User: How does a small helical binder grip a mostly helical surface where leucines and valines sit among glutamines, an asparagine and arginines? It has to cover nonpolar side chains without leaving polar ones cut off from water and unpaired. The target is Oligoendopeptidase F from Streptomyces, and the design is an 82-residue minibinder.

Target sequence: MTDHYDPVLAHIQPAPRELYWDQPYEAALADLRSAVAQVSAALRDTDGTRAERLTRYQQDLNRAQLQLHPDDADAQERAHALSRTVRRPLVDGAA

Starting binder: SSKEEEEREFKEFAEEILEQQIKQFKNVLKEIADEKSAEKFEKEALKILEAAKKKGLPYTLSEIQEDADKIFKIILDIYRKA

In silico complex, binder last:
């Protein structure tokens, strides 16, 4: 839970995790969508080279959403890994 | 009135988010499929956005998620056939 209100994060973050406990495809999809939301929030105050990098992250995240499949656990694992990779710089402020 | 203002602002942000997602998915389809598929997706997805704009207040989080899921289903169907 964040102490700062961010209307982008508040509006497009996925439903609570209990909706995805036994549906790994839906969990991976929600993770990707949440990462897109965090990048969108970061882009609102970002320009130049960092904005270009964040835009490429969004393209990668959206591509991963299309490549997910319920029967493809490797794609689901890669989706979670991509989300963590994109989010880590945003949390640390490095992006 | 204050509650109504908050609901209106929330709906406007939700519409912007749906529109942004449509633009991003269109761009991805241009890269990984073709221009024709991307244009087909945009045409169908904009119908979802326009319907959302016509909905009254409140426009709830559950409704946003449903409309976003409709948009995702559209692109998934187009991509799988491309």
């Amino acid at each position: 839970m964040t102490d700062h209100y961010d209307p982008v994060l508040a509006h497009i973050q996925p439903a609570p995790r209990e909706l995805y406990w036994d549906q790994p495809y839906e969990a991976a999809l929600a993770d990707l969508r949440s990462a897109v939301a965090q990048v969108s929030a970061a882009l609102r105050d970002t320009d130049g080279t960092r904005a270009e990098r964040l835009t490429r992250y969004q393209q990668d995240l959206n591509r991963a959403q299309l490549q997910l499949h319920p029967d493809d656990a490797d794609a689901q694992e890669r989706a979670h890994a991509l989300s963590r990779t994109v989010r880590r710089p945003l949390v640390d402020g490095a992006a | 009135s204050s509650k109504e203002e908050e609901e209106r602002e929330f709906k406007e942000f939700a519409e912007e988010i749906l529109e942004q997602q449509i633009k991003q998915f269109k761009n991805v389809l241009k890269e990984i499929a073709d221009e024709k598929s991307a244009e087909k997706f945009e045409k169908e997805a904009l119908k979802i956005l326009e319907a959302a704009k016509k909905k009254g207040l409140p426009y709830t989080l559950s409704e946003i998620q449903e409309d976003a899921d409709k948009i995702f289903k559209i692109i998934l169907d187009i991509y799988r056939k491309a």

Reply: That depends on each side chain's size and chemistry. All structures and binding outcomes here are computed, not measured. Each trial makes substitutions in the binder and is compared with the parent sequence, the best design up to that point.

User: Binder L61, in helix 3, makes no consistent target contact. Is L61K a predicted upgrade or downgrade?

Reply: Neither; it is a sideways move, so L61 stays. The lysine lies against target P7 and H11, and binder I32 meets target L66, but binder F13 leaves target P7. These changes may offset one another.

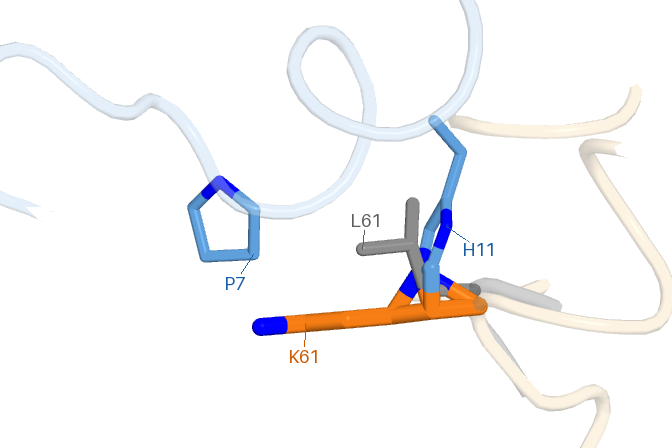
L61K beside target P7 and H11, with the old side chain gray, the new one orange and target residues blue. In every panel, a dashed line is a polar contact in that particular model; the text follows the consensus of the predictions, so the two can differ.

User: Binder R80, in helix 3, also lacks a regular partner. Does R80L make a better binder?

Reply: No, a poorer one is predicted, with no reliably placed complex. Losing a charged, hydrogen-bonding side chain may matter, but the parent's contacts do not explain it.

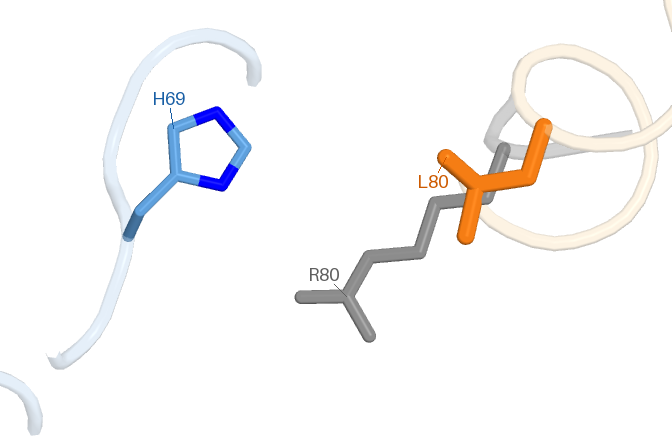
R80L with target H69.

User: Binder V28, in helix 1, rests against target R63 and L66. Does V28E change the binder's hold?

Reply: Yes, it loses much of its predicted hold, and its placement becomes uncertain. Despite the nearby arginine, burying a carboxylate against leucine probably costs too much.

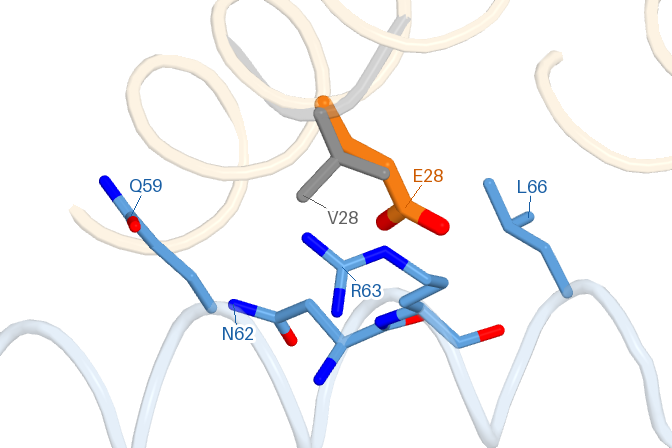
V28E with target Q59, N62, R63 and L66.

User: Binder Q24, in helix 1, hydrogen-bonds to target Q58 and N62 and leans on Q58. What affinity change is expected for Q24N?

Reply: A large increase, making this the parent sequence. Asparagine keeps those interactions and adds packing against target Q59. Binder L61 reaches target H11, while binder F13 leaves target P7. An amide one carbon shorter seems to fit more snugly.

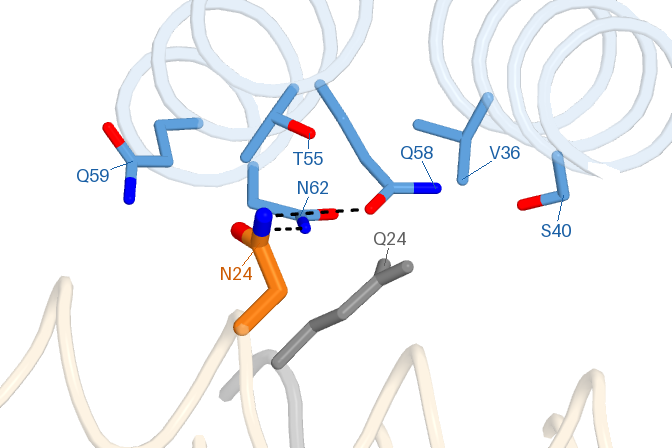
Q24N among target T55, Q58, Q59 and N62.

User: Binder I32, in helix 1, only grazes target R63 and L66. Should we expect I32Q to improve binding?

Reply: No, expect a steep decline. No dependable bound arrangement emerges. Isoleucine may shelter the nonpolar patch or support the binder's fold, although such light contact leaves the cause unclear.

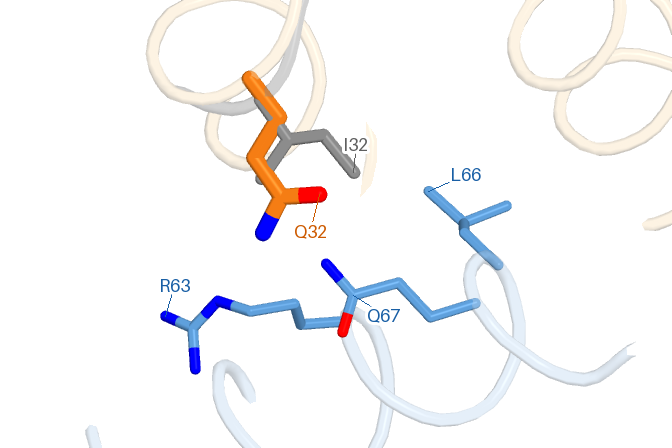
I32Q with target R63, L66 and Q67.

User: Binder L61 now touches target H11. Tag the prediction for L61Y as better, worse or a tie.

Reply: Worse. Tyrosine still meets target H11, and binder Q21 gains contact with target V36, so the contacts give no clear explanation. The rigid ring may be harder to accommodate than leucine or lysine.

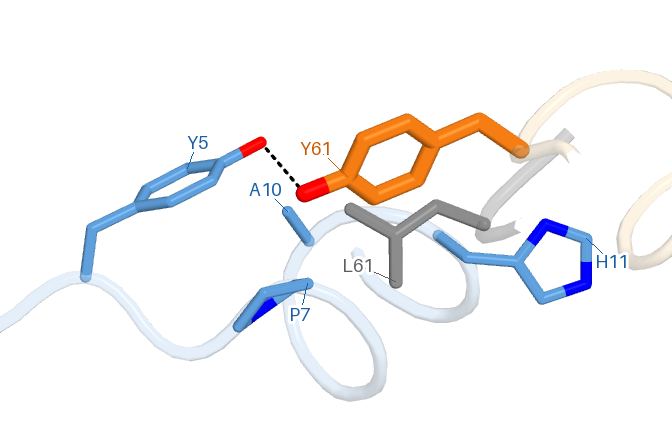
L61Y with target Y5, P7, A10 and H11.

User: Binder N24 hydrogen-bonds to target Q58 and N62 and sits against Q58 and Q59. Is N24T an upgrade or a downgrade?

Reply: A predicted downgrade. Threonine retains the packing and the bond to target N62, but loses the bond to Q58. Binder Q20 also loses its bond to target S40, though binder F13 touches that serine and binder N27 bonds to target Q59. A hydroxyl apparently cannot bridge both partners as an amide does.

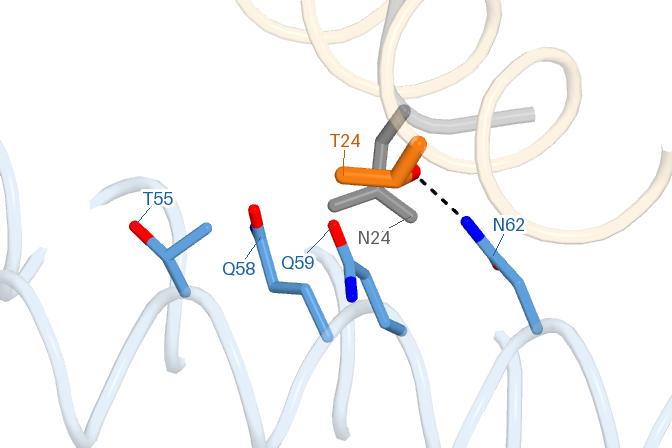
N24T among target T55, Q58, Q59 and N62.

User: Binder Q20, in helix 1, touches and hydrogen-bonds to target S40, while binder R80 brushes target Y25 and L68. Is Q20E with R80K a better binder than the parent sequence?

Reply: No, it is predicted to be far poorer. Glutamate keeps the bond but not the packing, lysine finds no lasting partner, and binder L61 leaves target H11. The new charge or lysine's shorter reach could be responsible; this trial cannot separate them.

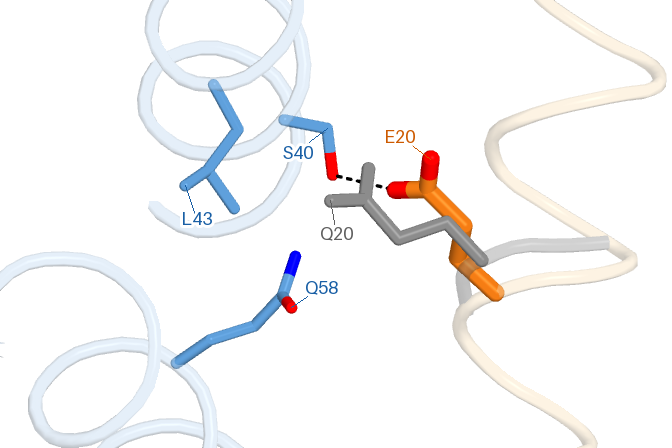
Q20E with target S40, L43 and Q58.

User: Binder F13, in helix 1, now lies against target D6, V8, A41 and R44. Does F13Q hold on any differently?

Reply: Yes, its modelled hold is much weaker. Glutamine retains only target R44, suggesting that the broad nonpolar ring covers a surface that a slender polar chain cannot.

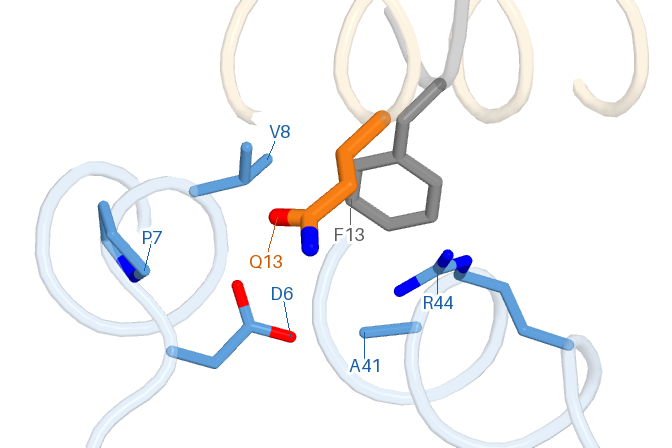
F13Q with target D6, P7, V8, A41 and R44.

User: Binder Q20 bonds to and touches target S40, and its neighbour Q21 hydrogen-bonds to target N62. Should Q20E with Q21E improve binding?

Reply: No, expect a decline. Neither glutamate keeps a stable contact, and binder L61 loses target H11. Adjacent negative charges may prefer water to these neutral partners, though neither substitution is isolated here.

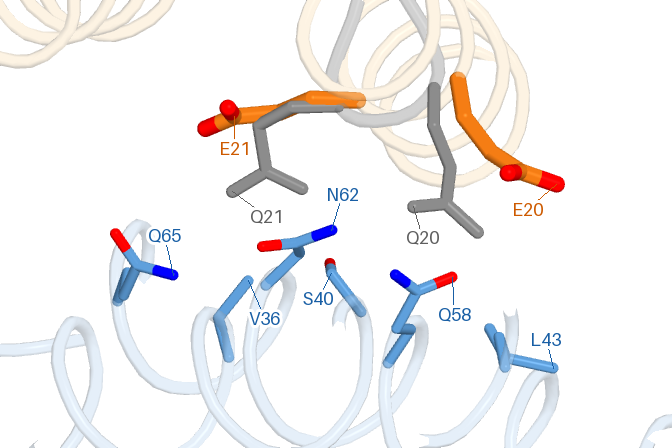
Q20E and Q21E with target V36, S40, Q58 and N62.

User: Binder I75, in helix 3, presses against target L66. Is the prediction for I75A better, worse or a tie?

Reply: Better by a wide margin, and it becomes the parent sequence. Alanine hardly reaches target L66, but binder F72 and L76 now settle against it, while binder Q20 loses its bond to target S40. Removing bulk probably lets the neighbours close around the leucine.

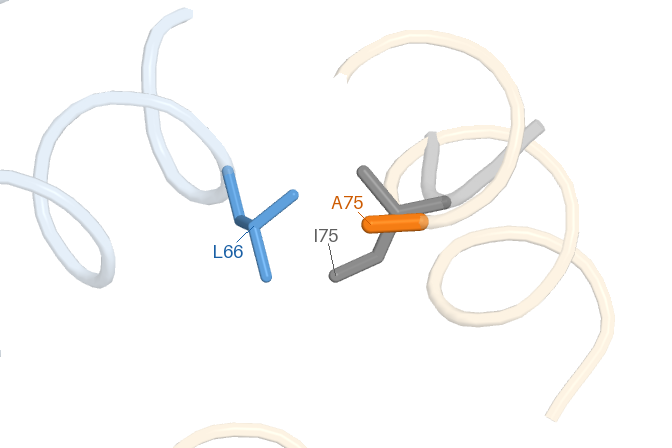
I75A beside target L66.

User: Binder F25, in helix 1, contacts target N62 and L66. Binder F72, in helix 3, covers target L29, R33, Q65 and L66. Is F25Y with F72Q an upgrade or a downgrade?

Reply: A computed downgrade. Tyrosine preserves its packing and adds a hydrogen bond to target Q65, whereas glutamine trades the ring's packing for a bond to target R33. The lost nonpolar coverage plausibly outweighs the new bonds, but the effects are entangled.

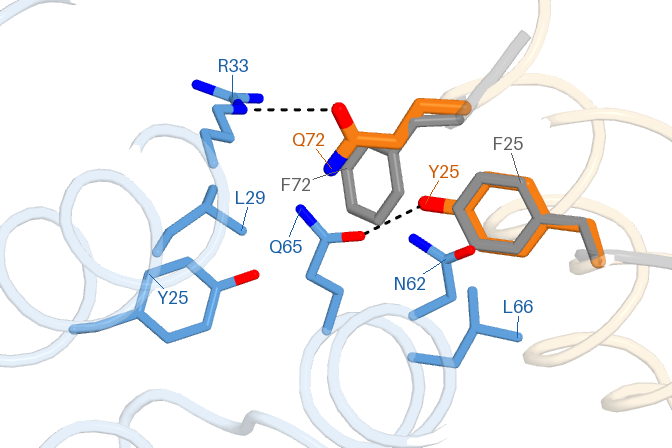
F72Q and F25Y with target L29, R33, N62, Q65 and L66.

User: Binder I64, in helix 3, has no persistent target contact. Is the I64L version a better binder?

Reply: No, they are predicted to be on par, and I64 stays. Leucine does not engage the target either, as fits a conservative change outside the interface.

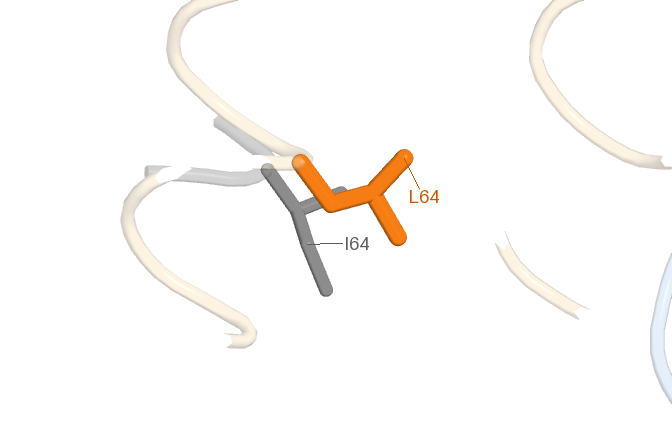
I64L, with no target residue near enough to draw.

User: Binder N24 now bonds to target Q58 and touches Q59 and N62, while binder A75 skims target L66. Does N24S with A75F alter the hold?

Reply: Yes, the predicted hold drops sharply, leaving no trustworthy complex. Serine may be too short for its partners, and phenylalanine may crowd target L66. Either or both could be the cause.

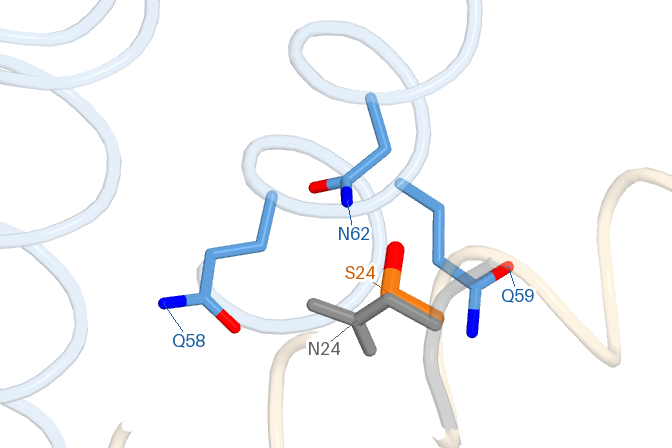
N24S with target Q58, Q59 and N62.

User: Binder F13 now rests on target R44, and binder N24 has those same partners. What affinity change is expected for F13I with N24R?

Reply: A large decrease, with the binder's position unresolved. Arginine may overfill a space suited to a short amide, and isoleucine lacks the flat ring, but their separate costs are unknown.

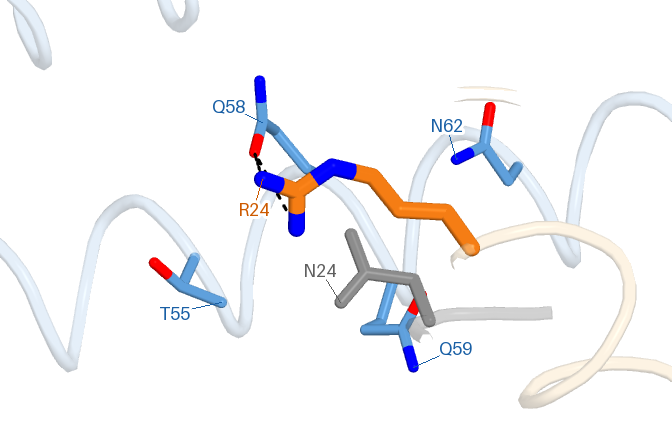
N24R among target T55, Q58, Q59 and N62.

User: Binder Q21 still hydrogen-bonds to target N62. Should we expect improvement from Q21E alone?

Reply: No, expect no meaningful change, so Q21 stays. Glutamate only brushes target V36 and N62, so the bond appears dispensable. That points toward Q20E in the earlier double glutamate trial, although the parent sequence differs.

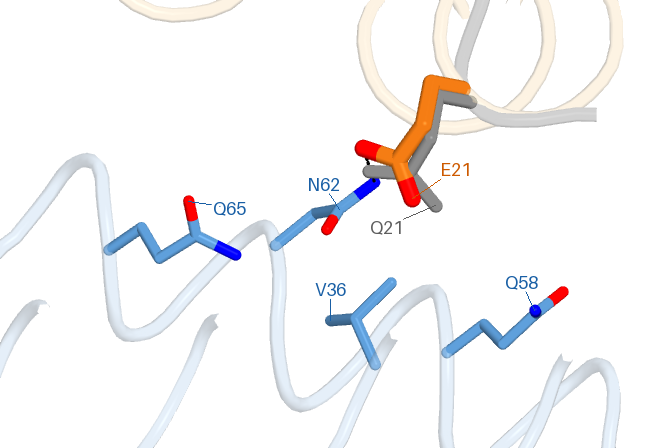
Q21E with target V36, Q58, N62 and Q65.

User: Binder F25 sits against target N62 and L66, while binder K47, in helix 2, has no regular target partner. How would you tag F25Y with K47E: better, worse or tie?

Reply: Better in the predictions, and both enter the parent sequence. Tyrosine keeps the packing and hydrogen-bonds to target N62 and Q65, while glutamate stays unengaged. Binder A75 settles against target L66, and binder F72 leaves target R33. The hydroxyl is a plausible cause, but a charge effect from K47E cannot be excluded.

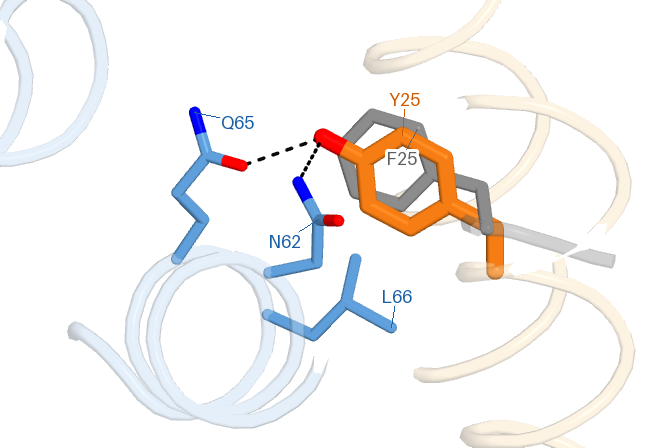
F25Y with target N62, Q65 and L66.

User: Binder D69, in helix 3, forms a salt bridge with target R33. Is D69E an upgrade or a downgrade?

Reply: Neither; predicted binding is about the same, and D69 stays. Glutamate keeps the bridge, probably because the flexible arginine accommodates either length.

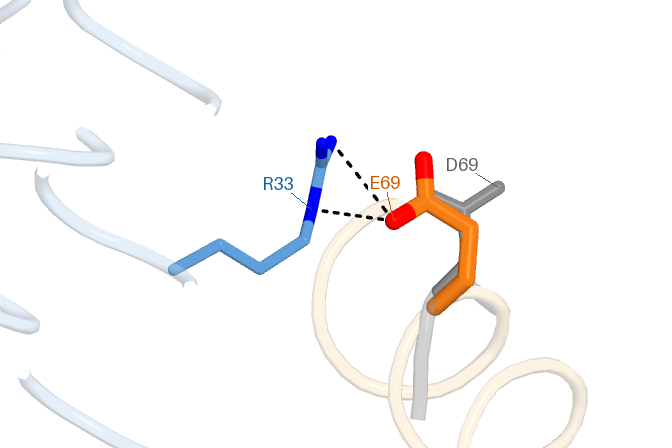
D69E beside target R33.

User: Which design is best overall?

Reply: The one carrying Q24N, F25Y, K47E and I75A. It has a confidently modelled interface and far better predicted binding than the start.

Final binder: SSKEEEEREFKEFAEEILEQQIKNYKNVLKEIADEKSAEKFEKEALEILEAAKKKGLPYTLSEIQEDADKIFKIALDIYRKA

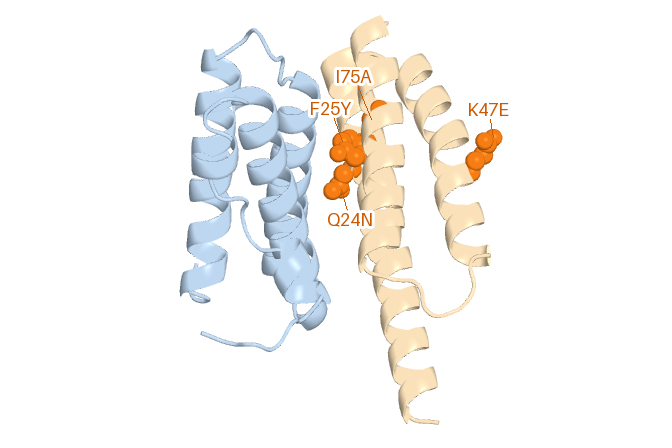
The final complex, with the target pale blue, the binder pale orange and side chains that differ from the start as orange spheres.

User: What does this target want from a binder?

Reply: The predictions favor a close nonpolar enclosure of target L66, built from binder Y25, L29 and I32 in helix 1 and F72, A75, L76 and Y79 in helix 3. Binder position 75 does best small, with nonpolar side chains at 28 and 32 and aromatic rings at 13 and probably 72.

Beside that patch, they favor neutral hydrogen-bonding groups with suitable reach: a short amide at binder 24 for target Q58 and N62, and probably tyrosine at binder 25 for target N62 and Q65. Binder E31 pairs with target R63, and either acid at binder 69 pairs with target R33. Binder R80, which in the final model bonds to target Y25 and the backbone of target L68, is worth keeping.

On the binder, the predictions argue against polar replacements at 13, 28 and 32, bulk at 75, tyrosine at 61, moving away from asparagine at 24 and, less certainly, an acid at 20.